Side-chain recognition between a minibinder and a bacteriocin immunity protein

The target was a bacteriocin immunity protein from Aerococcus, or possibly one domain of it: MDLKQSFTESLEHLVESLEANHPEARTTRFVRESLAEVKEAEGVALTGQIQQFLEKAPIVKSSEKLDFSVEEKELWRKVLDHKQLGNNLWGLSL

The starting design was an 86-residue minibinder: DEYEKFFKEVKRILKEVNNEEAKELLKEYERYYKARKKWFDELKRLERRGPSKFSDEELKMVKKYKKDRKKVNEAIDKFEKKQEEN

Predicted complex (target, then binder):
């Protein structure tokens, strides 16, 4: 599974949960908007969007108090695990 | 541009929090922002040119970028832990 497909699928699962449980949260809006941007990106721009999300997400989430369920924590972790994936462009890492 | 908007938002959030961990993260982020901008600008040029071996200059850029990124990620972890205490 390529990076875009893997990241997008993990984000979609996270968005579904956040929309159901935290519809008004700053974090929910950020993840929703980020998913839309990632879907429209390719190449180096895609690499940049994924990295921007992974850097900003913990800052945005930590800026408000959200009580995540066990399921939401796991969905969040699966998205953030992409920090460890390498960049397929010239074998570079994110 | 797009990354500049991202960085401005990060600065705004960190200045609002304004604790020791947020100040350290902002310091590391300013250094990282410069290195990342240089490297991603170079990546865009390389994308148009096609795959090739990296020059000595490009290798220096990616080393700087990775070093500063590691420091920012460490600072983000510290910031997260502090915010969980609040």
């Amino acid at each position: 599974m390529d990076l875009k497909q893997s990241f997008t699928e993990s984000l979609e699962h996270l968005v579904e949960s956040l929309e159901a449980n935290h519809p008004e949260a700053r974090t929910t809006r950020f993840v929703r908007e980020s998913l839309a941007e990632v879907k429209e990106a390719e190449g180096v721009a895609l690499t940049g969007q994924i990295q921007q999300f992974l850097e900003k997400a913990p800052i945005v989430k930590s800026s408000e108090k959200l009580d995540f369920s066990v399921e939401e924590k796991e969905l969040w972790r699966k998205v953030l695990d992409h920090k460890q994936l390498g960049n397929n462009l010239w074998g570079l890492s994110l | 541009d797009e990354y500049e908007k991202f960085f401005k938002e990060v600065k705004r959030i960190l200045k609002e929090v304004n604790n020791e961990e947020a100040k350290e993260l902002l310091k590391e982020y300013e250094r990282y922002y410069k290195a990342r901008k240089k490297w991603f600008d170079e990546l865009k040029r390389l994308e148009r040119r096609g795959p090739s071996k990296f020059s000595d200059e490009e290798l220096k850029m990616v080393k700087k970028y990775k070093k500063d990124r590691k420091k920012v990620n460490e600072a983000i972890d510290k910031f997260e832990k502090k915010q969980e205490e609040n």

The binder's three helices lay against a largely helical site, where the target's nonpolar Pro58 and Ile59 sat among the polar Gln52, Glu55, Lys56 and Ser62. Further contacts reached the target's C-terminal tail. Every structure and binding outcome here came from computation, with nothing measured. Each step mutated the parent, the best design up to that point.

The first step changed phenylalanine 79 to leucine in helix 3, where the ring had rested on the target's Ile59 and Ser62. The mutant outperformed the start in silico and became the parent. Leucine kept both contacts, but the pose shifted: binder Leu14 reached Ile59 and Val17 reached Ser63, while Tyr3 and Tyr32 lost hydrogen bonds to Glu55. The smaller side chain may have let the helices settle more closely.

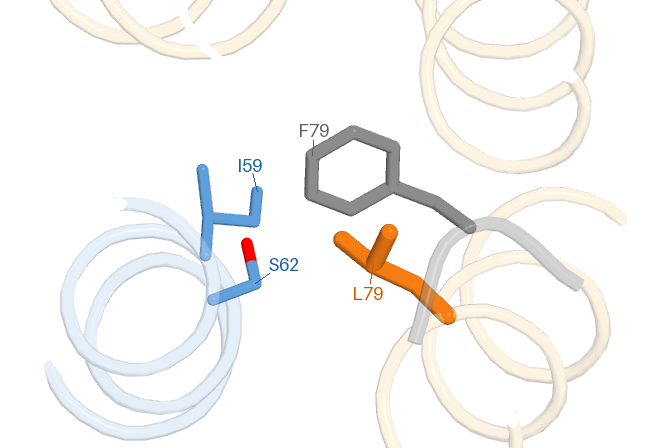
Phenylalanine 79 to leucine beside Ile59 and Ser62, with the old side chain gray, the new one orange and target residues blue. Only one of the repeated predictions is pictured each time, with dashes for its possible hydrogen bonds; some don't hold up in repeat predictions, and the text doesn't count them.

One turn away, isoleucine 76, which lay against the target's Glu55 and Pro58, was changed to leucine. The modelled interaction got weaker. Leucine touched Ile59 instead, suggesting that the position of the branch mattered even between isomers.

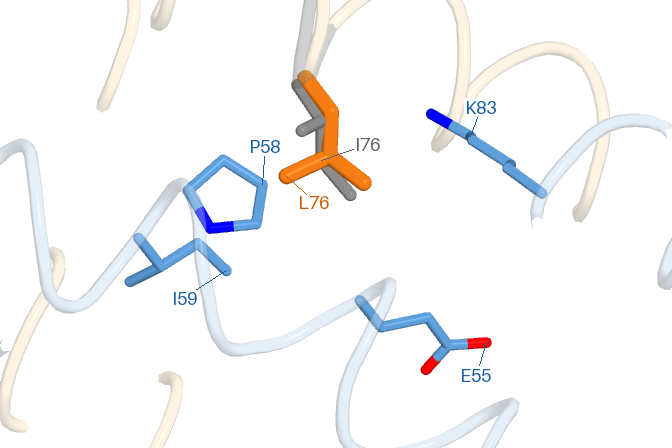
Isoleucine 76 to leucine, with target Glu55, Pro58, Ile59 and Lys83.

In helix 2, phenylalanine 40 to arginine replaced a ring that leaned on the target's terminal Leu94. This mutation was predicted to be tolerated, but was not kept. Arginine also met Leu94, so this contact apparently did not require an aromatic group.

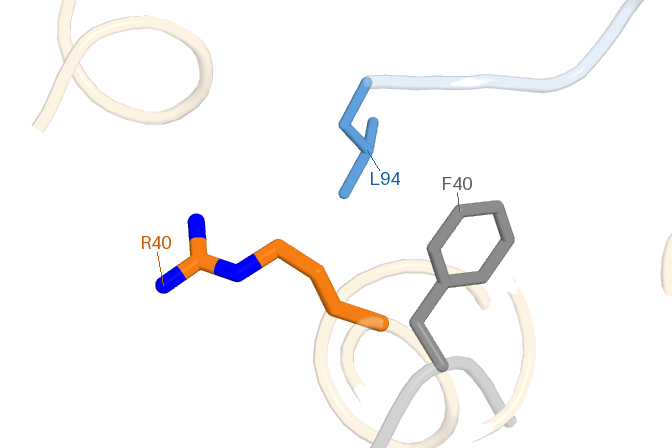
Phenylalanine 40 to arginine, with target Leu94.

Glutamate 80 in helix 3 touched the target's Pro58 and hydrogen-bonded to its Trp76. Changing it to phenylalanine brought a large predicted loss. The ring contacted target Pro58, Trp76 and Leu80, but could not accept the tryptophan's hydrogen bond. Added nonpolar contact seemed a poor exchange for the carboxylate.

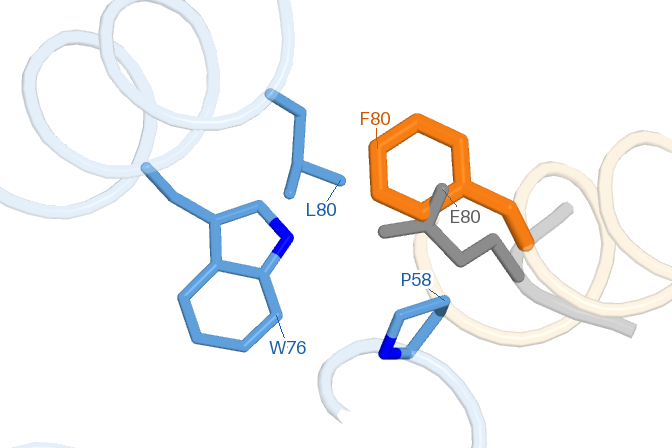
Glutamate 80 to phenylalanine, with target Pro58, Trp76 and Leu80.

The next mutation, phenylalanine 6 to lysine, concerned a helix 1 residue lying across the target's Gln52 and Lys56. The mutant was predicted to bind more weakly. Lysine retained only Gln52, and binder Tyr29 lost its hydrogen bond to Glu55. A flexible cation was probably a poorer neighbour for Lys56 than a flat, neutral ring.

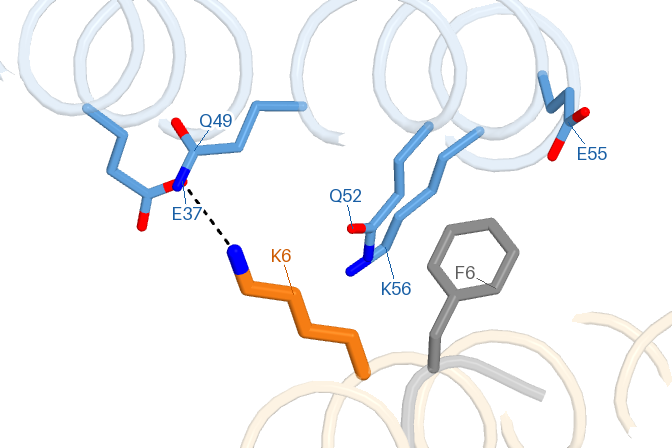
Phenylalanine 6 to lysine, with target Glu37, Gln49, Gln52, Glu55 and Lys56.

Leucine 79, in contact with the target's Ile59 and Ser62, was then changed to valine. This variant underperformed in silico. Valine lost Ile59 and only grazed Ser62. Together with the phenylalanine result, this suggested a preference for intermediate size, with valine too short to span the gap.

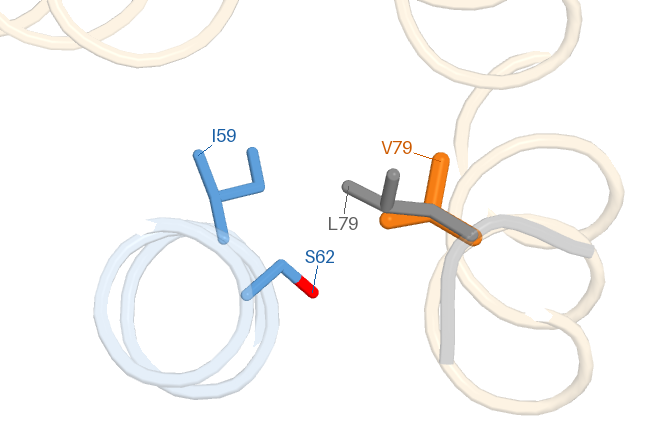
Leucine 79 to valine, with target Ile59 and Ser62.

Near the end of helix 3, glutamine 83 to histidine altered a residue that touched the target's Ser62 and hydrogen-bonded to the backbone of Glu64. The change was predicted to be advantageous and was carried forward. Histidine preserved those interactions, added a hydrogen bond to the Lys61 backbone and packed against that residue. Binder Glu80 and Glu84 also formed salt bridges with Lys61. The rigid, polar ring may have helped seat this end of the helix.

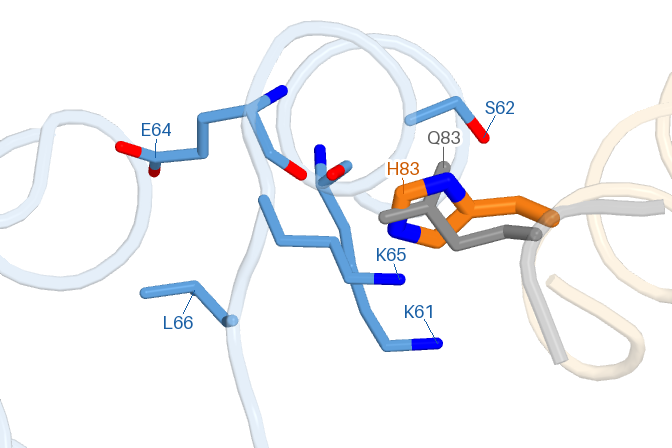
Glutamine 83 to histidine, with target Lys61, Ser62, Glu64, Lys65 and Leu66.

In the new parent, phenylalanine 6, still against the target's Gln52 and Lys56, was changed to arginine. The result was a predicted loss. Arginine made a salt bridge to target Glu37 and a hydrogen bond to Gln52, yet it left Lys56, and binder Glu80 lost its bridge to Lys61. As with lysine, a charged chain apparently could not replace the ring's packing.

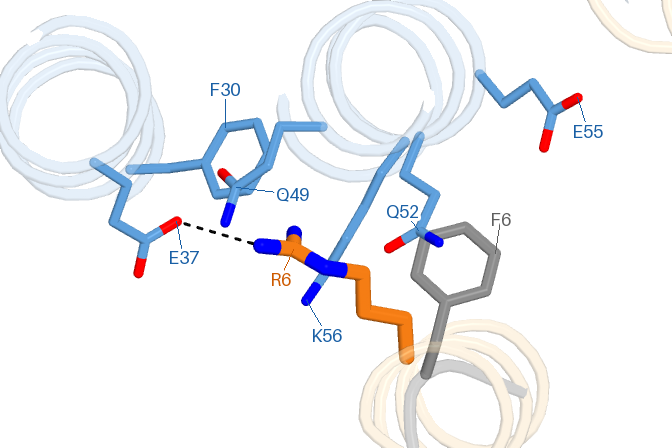
Phenylalanine 6 to arginine, with target Phe30, Glu37, Gln49, Gln52, Glu55 and Lys56.

Phenylalanine 54, in a binder loop, had no lasting target contact in the parent and was changed to tryptophan. Predicted binding stayed about level, and the parent was retained. Tryptophan found no steady partner either, and new helix 2 contacts with the target's Leu92 and Leu94 seemed to count for little.

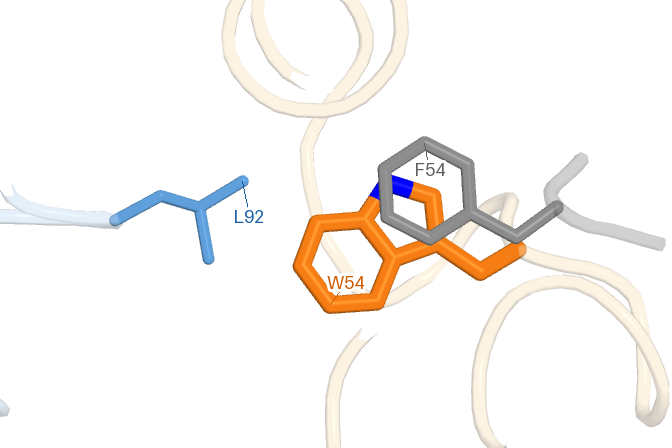
Phenylalanine 54 to tryptophan near target Leu92, with the old binder overlaid on the new pose.

Leucine 43 to methionine changed a helix 2 residue that touched the target's Leu94. The mutation was neutral in silico and was set aside. Methionine held no consistent contact, implying that the leucine's had contributed little.

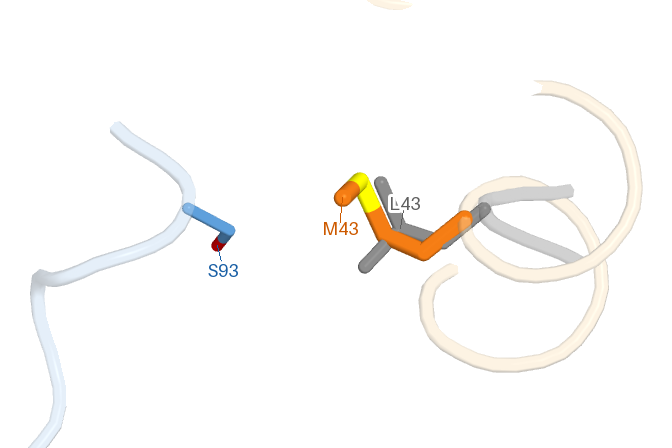
Leucine 43 to methionine near target Ser93, with the old binder overlaid on the new pose.

Glutamate 80 now had a salt bridge to the target's Lys61 as well as its contacts with Pro58 and Trp76. Its mutation to isoleucine was predicted to be severely damaging. Only the Pro58 contact survived, and salt bridges from binder Asp77 to target Lys83 and from binder Glu84 to Lys61 also disappeared. With the phenylalanine result, this suggested that the carboxylate anchored a wider polar network.

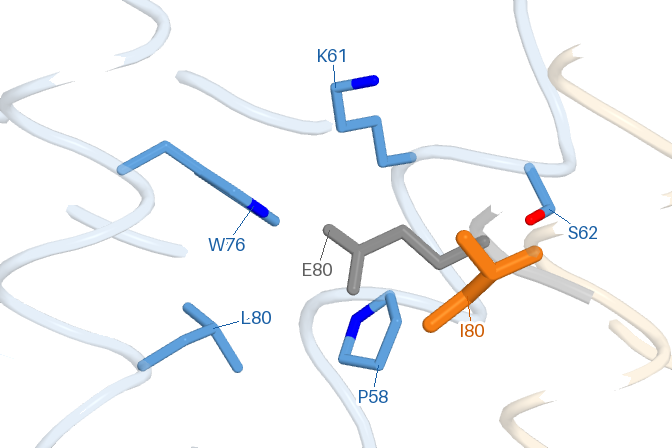
Glutamate 80 to isoleucine, with target Pro58, Lys61, Ser62, Trp76 and Leu80.

In helix 1, valine 17 rested on the target's Ser63 and was changed to serine. The modelled interaction became much weaker. Serine made no steady contact, and the bridges from binder Glu16 to Arg26 and from Glu80 to Lys61 were lost. Valine's nonpolar bulk had probably helped position the helices, even though its partner was polar.

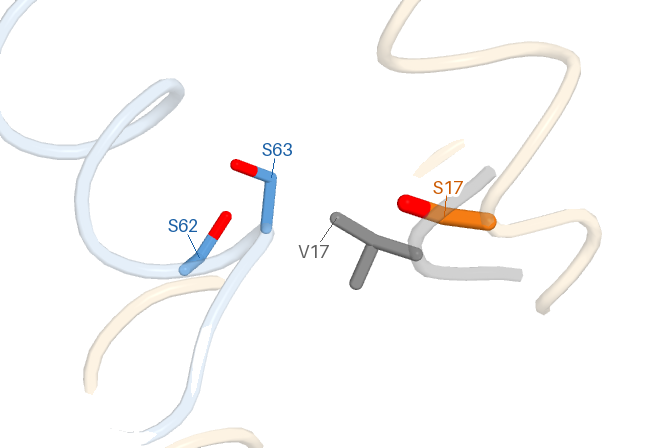
Valine 17 to serine, with target Ser62 and Ser63.

Glutamate 84 to aspartate shortened a helix 3 side chain that paired with the target's Lys61. This mutant was predicted to bind more tightly and became the parent. The salt bridge persisted, and binder Glu80 now also packed against Lys61. The shorter acid may have held the lysine in a more favorable position.

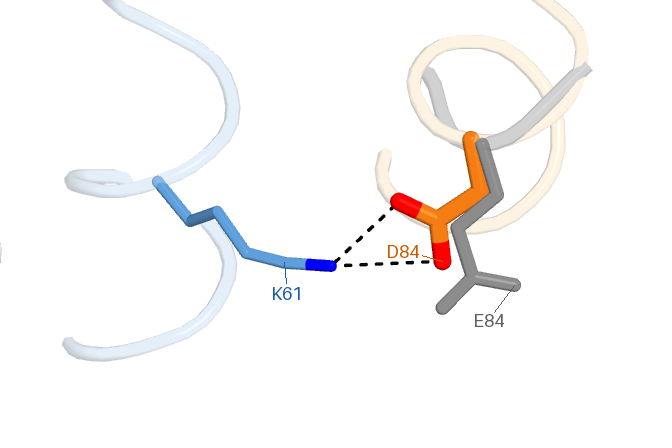
Glutamate 84 to aspartate, with target Lys61.

Arginine 69 in helix 3, which only brushed the target's Gln51, was changed to lysine. There was no clear predicted gain or loss, so arginine stayed. Lysine made similarly faint contact with Gln51 and Trp90, consistent with a peripheral position.

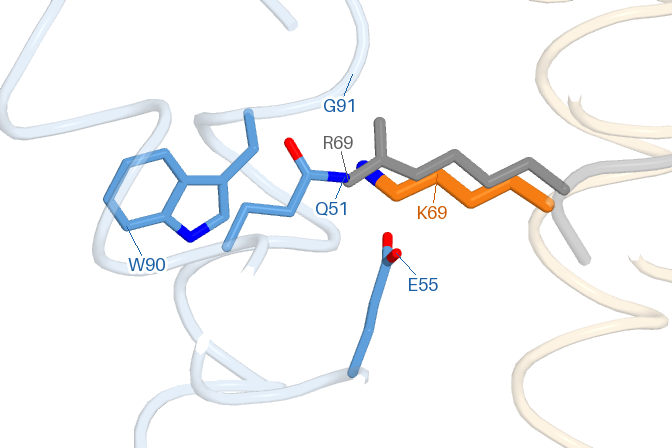
Arginine 69 to lysine, with target Gln51, Glu55, Trp90 and Gly91.

Leucine 43, by now only lightly touching the target's Leu94, was changed to tyrosine. The substitution was predicted to be tolerated and was not adopted. Tyrosine packed against Leu94, while binder Tyr65 gained contact with that residue and a hydrogen bond to its backbone. Holding the target's tail again appeared to matter little.

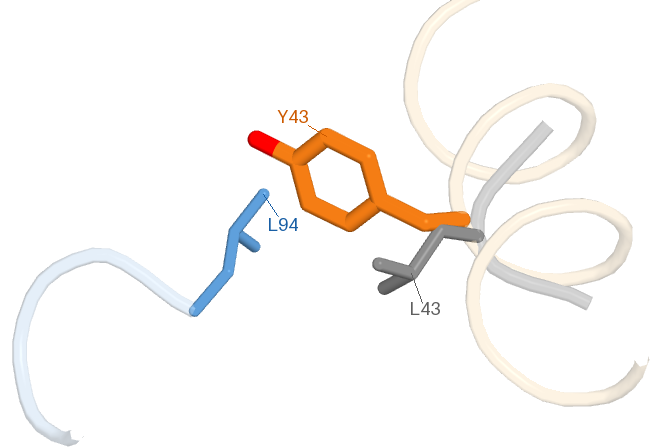
Leucine 43 to tyrosine, with target Leu94.

Histidine 83 to threonine replaced the ring that lay against the target's Lys61 and Ser62 and hydrogen-bonded to the backbones of Lys61 and Glu64. The mutant underperformed its parent in silico. Threonine touched and hydrogen-bonded to Ser62 alone, and was probably too short to reach the backbone groups.

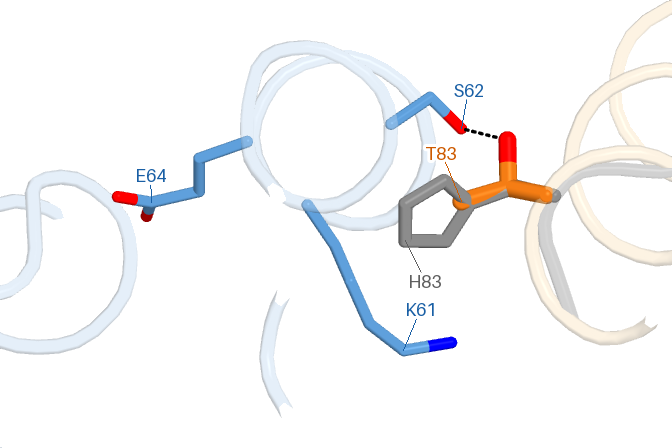
Histidine 83 to threonine, with target Lys61, Ser62 and Glu64.

The best design overall combined phenylalanine 79 to leucine, glutamine 83 to histidine and glutamate 84 to aspartate. It far outperformed the start in silico, and its interface was predicted with confidence.

Its sequence was: DEYEKFFKEVKRILKEVNNEEAKELLKEYERYYKARKKWFDELKRLERRGPSKFSDEELKMVKKYKKDRKKVNEAIDKLEKKHDEN

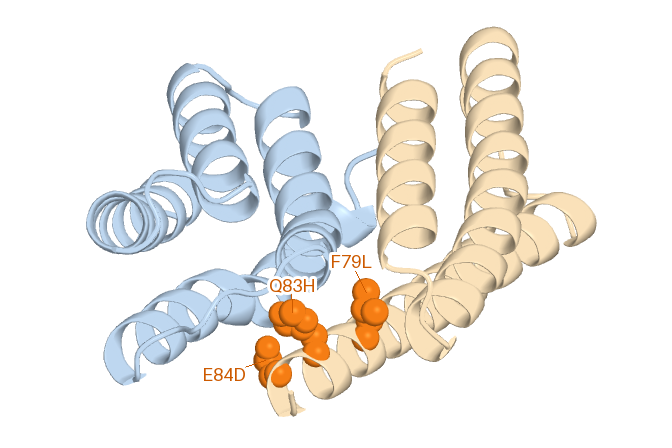
The final complex, with the target pale blue, the binder pale orange and side chains that differ from the start as orange spheres.

The predictions favored a binder that fitted closely around the target's helix from Gln52 to Ser63. Nonpolar side chains of the right shape supplied the packing: Phe6 across Gln52 and Lys56, Val17 on Ser63, Ile76 over Glu55, Pro58 and Ile59, and Leu79 against Ile59 and Ser62. Beside these, the models preferred a polar cluster around the target's Lys61, with Glu80 also bonding to Trp76, His83 reaching the backbone, and the short acid Asp84 making a salt bridge.

The predictions argued most strongly against a hydrophobic residue at binder position 80 or serine at 17. They also disfavored positive charge at 6, leucine at 76, phenylalanine or valine at 79, and glutamine or threonine at 83. Positions 40, 43, 54 and 69 accepted the substitutions tried, and extra contact with the target's tail brought no predicted advantage.